The starting design is a 77-residue helical minibinder, modelled with its first and fourth helices lying against the target, ferredoxin.

Target sequence: MPKYVIEQVRDECIGCGVCAGLCPDNWEMAEDGKSNLLNAELDDLGCNMEAAQSCPVNCIHIYEVTDGERKQLI

Starting binder sequence: SKISKKDLFSFMAHLLVARDDPKERERIVEEFAKKGLPGEVLLDIDNMVKNADLKEPMHVVMKRLMKRADELIKEFN

A model of the two together, with the target as the first chain:
């Protein structure tokens, strides 16, 4: 089981590119002008918390998984 | 004194969302000045945003802003 799960509400993404710039290891710009999340299940958040915190439309959500239960962090 | 990379990138992203609204950009500049971003840095980035062609995709402009932000961070930190 991963420790963290990331969910992107892609319909809300406006294509500003900040997540891909802050966190290029896990976010990249797609052909439709929105960003793609590369790995949604992680044991280490790395740069993903900063990416989520910097999103101007708050379309990136992060959950901590403990004993099969999810707690929303952002 | 030290520039927060997260705060600077957040500033750039919010500015881009508001790139065609000068009053909203001014409000955003004032907001991030209160967070401690240096006025010189805020003005430099704001000038880049307001002078960018509105037809450019935001992520293309953001790439250019991030290059400049890296330079400013090195200069001020």
């Amino acid at each position: 089981m991963p420790k963290y799960v990331i969910e992107q509400v892609r319909d809300e993404c406006i294509g500003c590119g900040v997540c891909a710039g802050l966190c290029p290891d896990n976010w990249e710009m797609a052909e439709d002008g929105k960003s793609n999340l590369l790995n949604a299940e992680l044991d280490d958040l790395g740069c993903n918390m900063e990416a989520a915190q910097s999103c101007p439309v708050n379309c990136i959500h992060i959950y901590e998984v403990t004993d099969g239960e999810r707690k929303q962090l952002i | 004194s030290k520039i927060s990379k997260k705060d600077l990138f957040s500033f750039m992203a919010h500015l881009l969302v508001a790139r065609d609204d000068p009053k909203e950009r001014e409000r955003i500049v004032e907001e991030f000045a209160k967070k401690g971003l240096p006025g010189e840095v805020l003005l430099d980035i704001d000038n880049m945003v307001k002078n960018a062609d509105l037809k450019e995709p935001m992520h293309v402009v953001m790439k250019r802003l991030m290059k400049r932000a890296d330079e400013l961070i090195k200069e001020f930190n």

Every structure and binding outcome described here is computed rather than measured.

From the binder's helix 1, Lys5, Lys6, Phe9 and Ser10 meet a helical target surface formed by Val18, Leu22, Gln53 and Ser54, while binder Ala13, His14 and Val17 gather around target Pro56. From helix 4, Met58, His59, Met62 and Met66 cover the target's Ile14, Cys16, Val18, Gly21 and Met29. Each mutant is made from and compared with the working design, the best so far.

## Mutant 1

Binder Leu16 grazes target Cys16, binder Val17 meets target Pro56, and binder Met62 rests against target Cys16 and Val18. True or false: Leu16Phe/Val17Asn/Met62Asp would cost the binder some of its binding.

Prediction: True, much binding is lost, and the binder cannot be reliably placed. Burying a charged aspartate is a plausible cause, but the three substitutions are not separated.

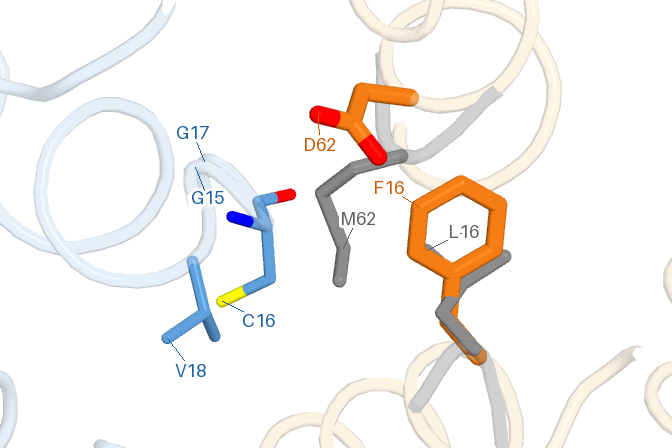
Met62Asp and Leu16Phe overlaid on the earlier pose, with old side chains gray, new ones orange, and target Gly15, Cys16, Gly17 and Val18 blue. These views use one predicted model apiece and draw its polar contacts as dashes; the text follows the consensus of the predictions, so the two can differ.

## Mutant 2

Binder His14 lies against Pro56 in a target loop. Determine whether binding rises after His14Tyr.

Prediction: No, it stays about flat. Tyrosine only brushes target Val57. Binder Ala13 and Met66 gain contacts with target Cys16 and Leu22, respectively, while binder Ser10 and Val17 lose target Ser54 and Pro56. These changes may cancel out, and His14 stays.

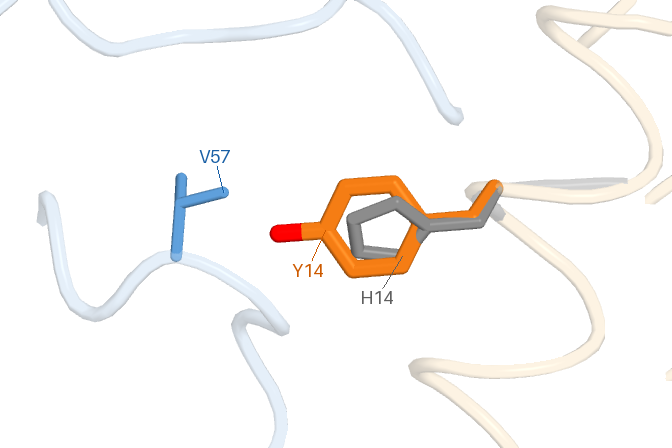
His14Tyr near target Val57, with the old binder overlaid on the new pose.

## Mutant 3

State how His14Met, which replaces the ring beside target Pro56 with a flexible nonpolar chain, alters the interaction.

Prediction: The interaction is diminished, and no dependable binding arrangement emerges. Since tyrosine is tolerated, this position may prefer a flat ring or a polar group.

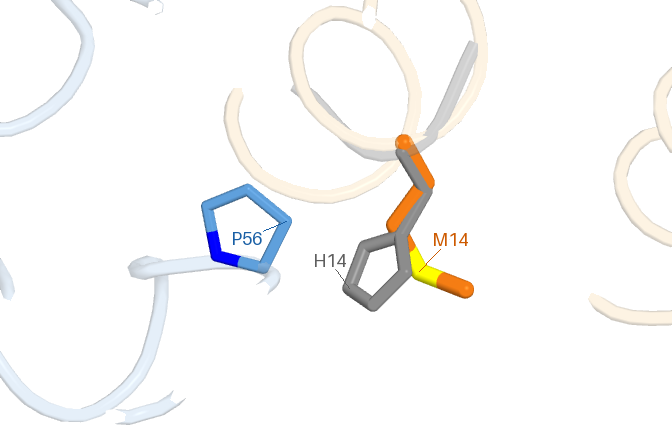
His14Met beside target Pro56, overlaid on the earlier pose.

## Mutant 4

Binder Lys6 touches target Gln53, binder His59 touches target Met29, and binder Met62 covers target Cys16 and Val18. Were the binder to carry Lys6Met/His59Tyr/Met62Tyr, how would it fare?

Prediction: Likely far worse than the working design, with its placement uncertain. A rigid tyrosine may not fit where Met62 does, although either other substitution could contribute.

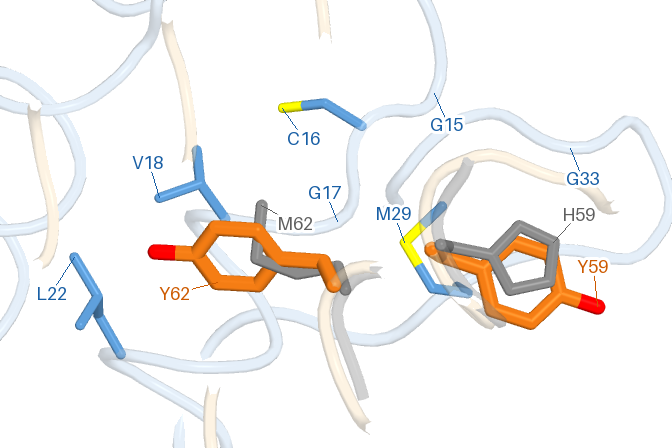
His59Tyr and Met62Tyr with nearby target residues, including Cys16, Val18 and Met29.

## Mutant 5

Binder Val17, in helix 1, contacts target Pro56. Is the Val17Phe mutant a weaker or stronger partner for the target?

Prediction: Apparently neither. Phenylalanine keeps target Pro56 and also reaches target Ile14 and Val57. The contacts do not explain why this wider reach brings no benefit, and Val17 stays.

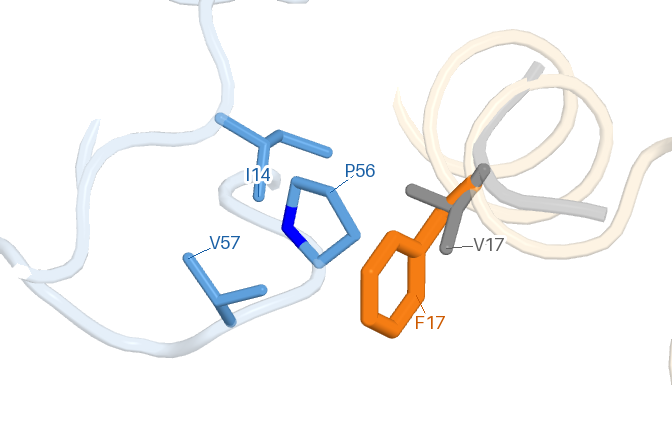
Val17Phe among target Ile14, Pro56 and Val57.

## Mutant 6

Binder Met58, in helix 4, leans on Ile14 in a target loop. Is Met58Ala predicted to strengthen or weaken binding?

Prediction: It weakens binding greatly, leaving no trustworthy model of the complex. Alanine's single methyl group is probably too short to cover the hydrophobic isoleucine.

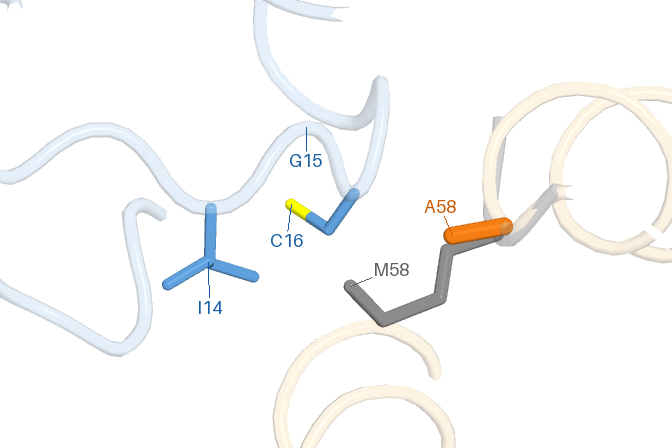
Met58Ala overlaid on the earlier pose, near target Ile14, Gly15 and Cys16.

## Mutant 7

Binder Met62 sits against target Cys16 and Val18. True or false: Met62Arg would cost the binder some of its binding.

Prediction: True, and the loss is large. The binder has no well-defined position on the target. Arginine is long and flexible like methionine, but its charged tip probably cannot afford to shed water against this nonpolar patch.

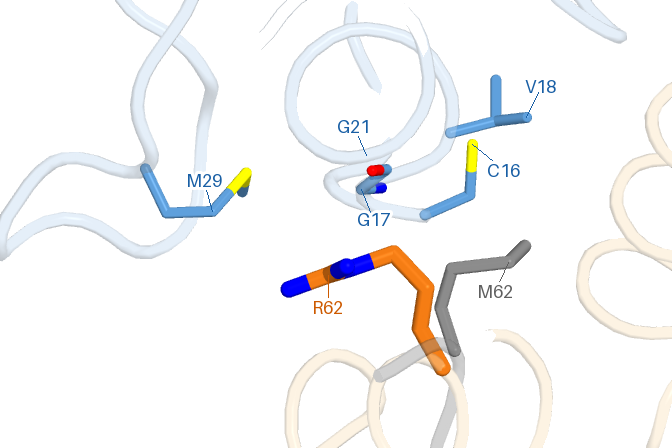
Met62Arg overlaid on the earlier pose, near target Cys16, Val18 and Met29.

## Mutant 8

Binder Phe9 touches target Val18 and Leu22, binder Arg27 in helix 2 has no lasting target contact, and binder Met62 meets target Cys16 and Val18. Determine whether binding rises after Phe9Tyr/Arg27Glu/Met62Arg.

Prediction: No, it falls sharply, and the binder's placement is unresolved. Met62Arg is very damaging alone and could account for this, so little can be inferred about its companions.

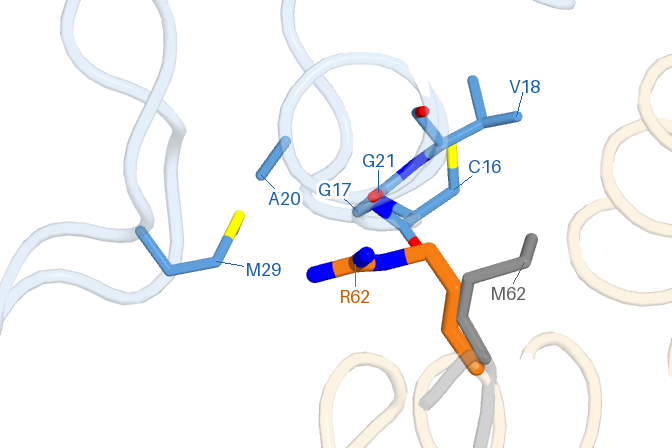
Met62Arg from this mutant overlaid on the earlier pose, near target Cys16, Val18, Ala20 and Met29.

## Mutant 9

Binder Lys6 contacts Gln53 on a target helix. State how Lys6Phe alters the interaction.

Prediction: The interaction is enhanced. Phenylalanine spans target Glu50, Gln53 and Ser54, although binder Phe9 loses target Val18 and binder Ser10 loses target Ser54. Even polar residues offer carbon surfaces, and a broad ring may cover them better than lysine does. Lys6Phe joins the working design.

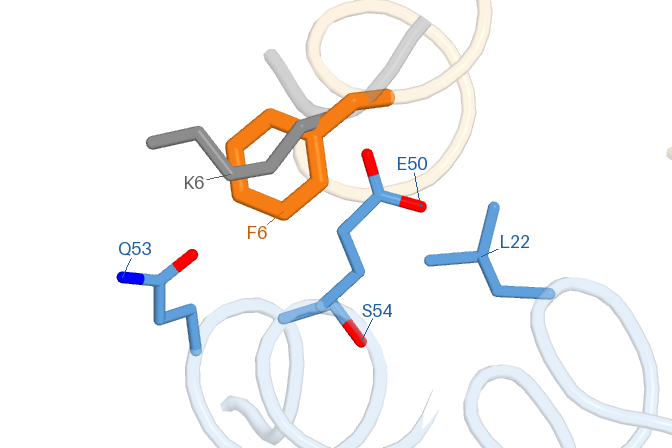
Lys6Phe with target Leu22, Glu50, Gln53 and Ser54.

## Mutant 10

Binder Met58 now touches both Ile14 and Cys16 of the target. Were the binder to carry Met58Leu, how would it fare?

Prediction: Likely better than the working design. Leucine contacts only target Ile14. It retains the hydrophobic bulk that alanine lacks, and may give up less freedom of motion than methionine on binding. Met58Leu is carried forward.

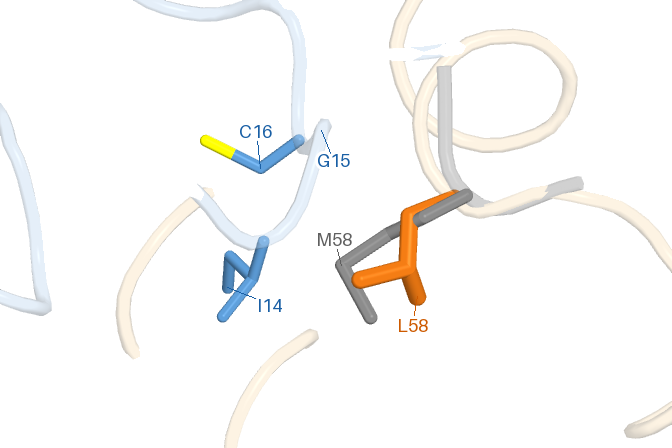
Met58Leu beside target Ile14, Gly15 and Cys16.

## Mutant 11

Binder Phe6 lies across target Glu50, Gln53 and Ser54. Is the Phe6Met mutant a weaker or stronger partner?

Prediction: Weaker, it appears. Of those three, methionine keeps only Glu50. Binder Phe9 and Ser10 regain target Val18 and Ser54, apparently without compensating. Ring shape seems to matter here beyond hydrophobicity alone.

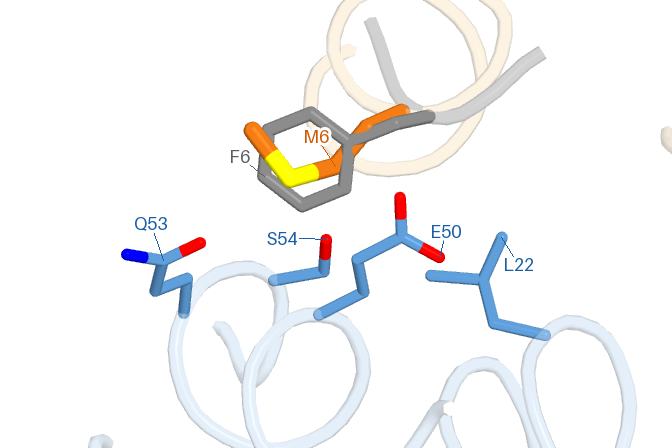
Phe6Met with target Leu22, Glu50, Gln53 and Ser54.

## Mutant 12

Binder His59 touches target Met29, and its backbone hydrogen-bonds to the backbone of target Gly15. Is His59Leu predicted to strengthen or weaken binding?

Prediction: It weakens binding severely. Leucine instead meets target Ile14 and Lys34, and the binder shifts. Despite new contacts elsewhere, binder Phe6 abandons target Glu50, Gln53 and Ser54 for Val18. A flat ring at position 59 may help keep both binder helices aligned on the target.

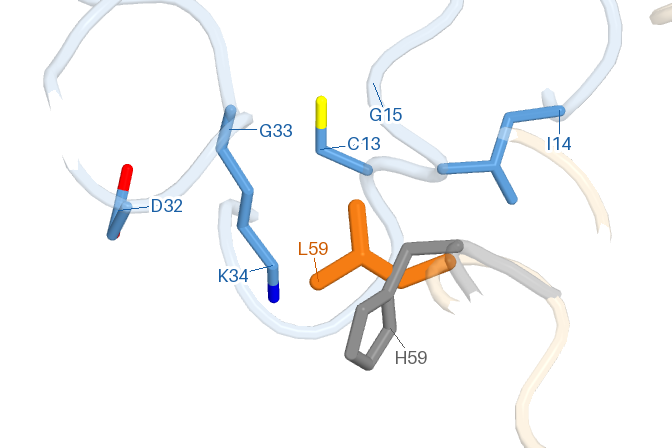
His59Leu near target Ile14, Gly15 and Lys34, with the old binder overlaid on the new pose.

## Mutant 13

Phe6Lys returns the original lysine to the binder position covering target Glu50, Gln53 and Ser54. True or false: this would cost some binding.

Prediction: True, binding is lost. Lysine touches target Leu22 and Glu50. Binder Phe9 and Ser10 recover their earlier contacts, but binder His59 loses target Gly15 and Met29, and binder Met66 loses target Val18. A positive charge near the glutamate seems a poor replacement for the ring.

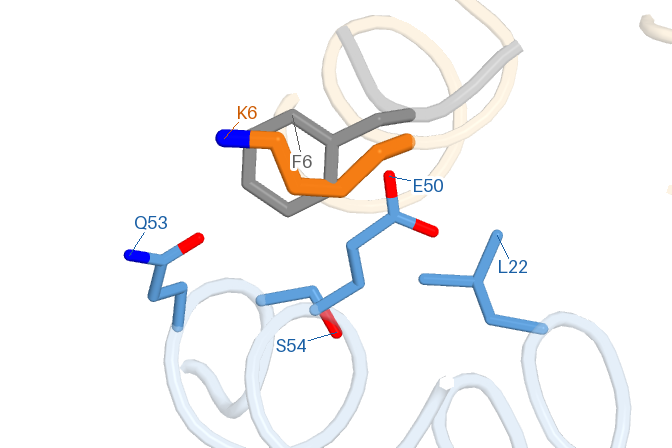
Phe6Lys with target Leu22, Glu50, Gln53 and Ser54.

## Mutant 14

Binder Ala13 nestles against target Val18 and Pro56. Determine whether binding rises after Ala13Trp.

Prediction: No, it falls steeply, with no credible docked arrangement. Tryptophan probably overfills a space suited to a methyl group and holds the surfaces apart.

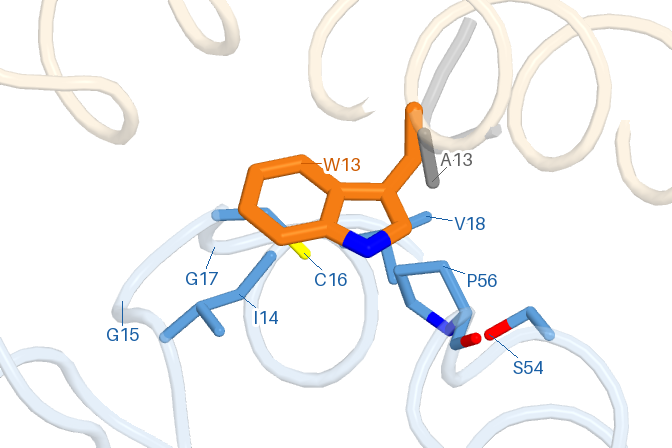
Ala13Trp overlaid on the earlier pose, near target Cys16, Val18, Ser54 and Pro56.

## Mutant 15

Binder His14 still touches target Pro56. State how His14Met alters the interaction now that the binder carries Phe6 and Leu58.

Prediction: The interaction is diminished. Methionine makes no consistent target contact, supporting the idea that a flexible chain serves this position less well than a ring.

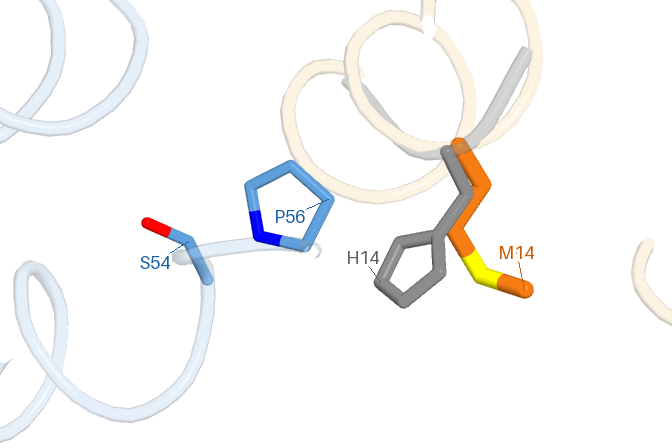
His14Met near target Ser54 and Pro56.

## Mutant 16

Binder Phe9 now touches target Gly21 and Leu22, while Ala52, in a binder loop, has no persistent target contact. Binder His59 meets target Met29 and shares a backbone hydrogen bond with target Gly15. Were the binder to carry Phe9Tyr/Ala52Ser/His59Phe, how would it fare?

Prediction: Likely far better than the working design. Binder Tyr9 keeps both contacts and adds target Val18. Binder Phe59 lies against target Gly17 and Met29 without the hydrogen bond, and Ser52 remains unengaged. Binder Lys5 and Ser10 gain target Leu22 and Ser54, while binder Met66 loses target Val18. Better aromatic packing may explain the gain, but no substitution can be credited alone. All three are kept.

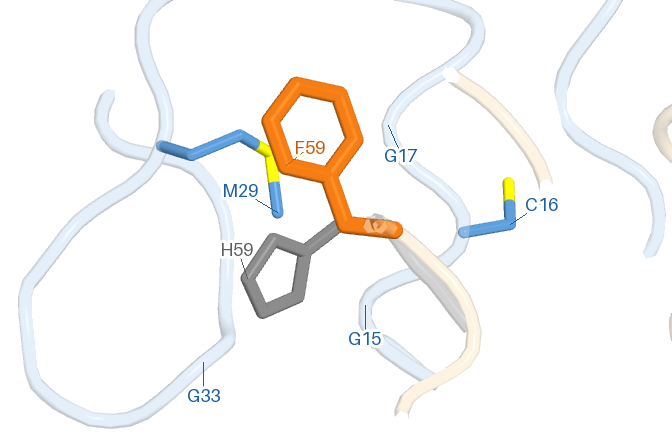
His59Phe with target Gly15, Cys16, Gly17, Met29 and Gly33.

## What the target wants

The best design carries Lys6Phe/Phe9Tyr/Ala52Ser/Met58Leu/His59Phe. It is predicted to bind far better than the starting design, with a confidently modelled interface.

Final binder sequence: SKISKFDLYSFMAHLLVARDDPKERERIVEEFAKKGLPGEVLLDIDNMVKNSDLKEPLFVVMKRLMKRADELIKEFN

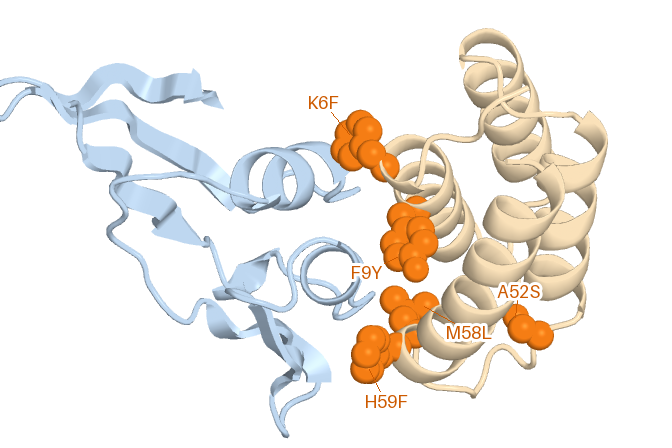
The final complex, with the target pale blue, the binder pale orange and side chains that differ from the start as orange spheres.

On binder helix 1, the predictions favor an aromatic ring over lysine or methionine at position 6, facing target Glu50, Gln53 and Ser54. They favor a small residue at position 13, against target Val18 and Pro56, and histidine or tyrosine over methionine at 14. Position 17 accepts valine or phenylalanine.

On helix 4, they favor leucine at 58 against target Ile14 and methionine at 62 against target Cys16 and Val18. Binder Phe59, facing target Gly17 and Met29, and helix 1's Tyr9, facing target Val18, Gly21 and Leu22, are supported only together with binder Ser52.

Overall, the predictions favor closely fitted, largely nonpolar contacts from both helices. They argue against great bulk at binder position 13, truncation at 58, leucine at 59 and charge at 62.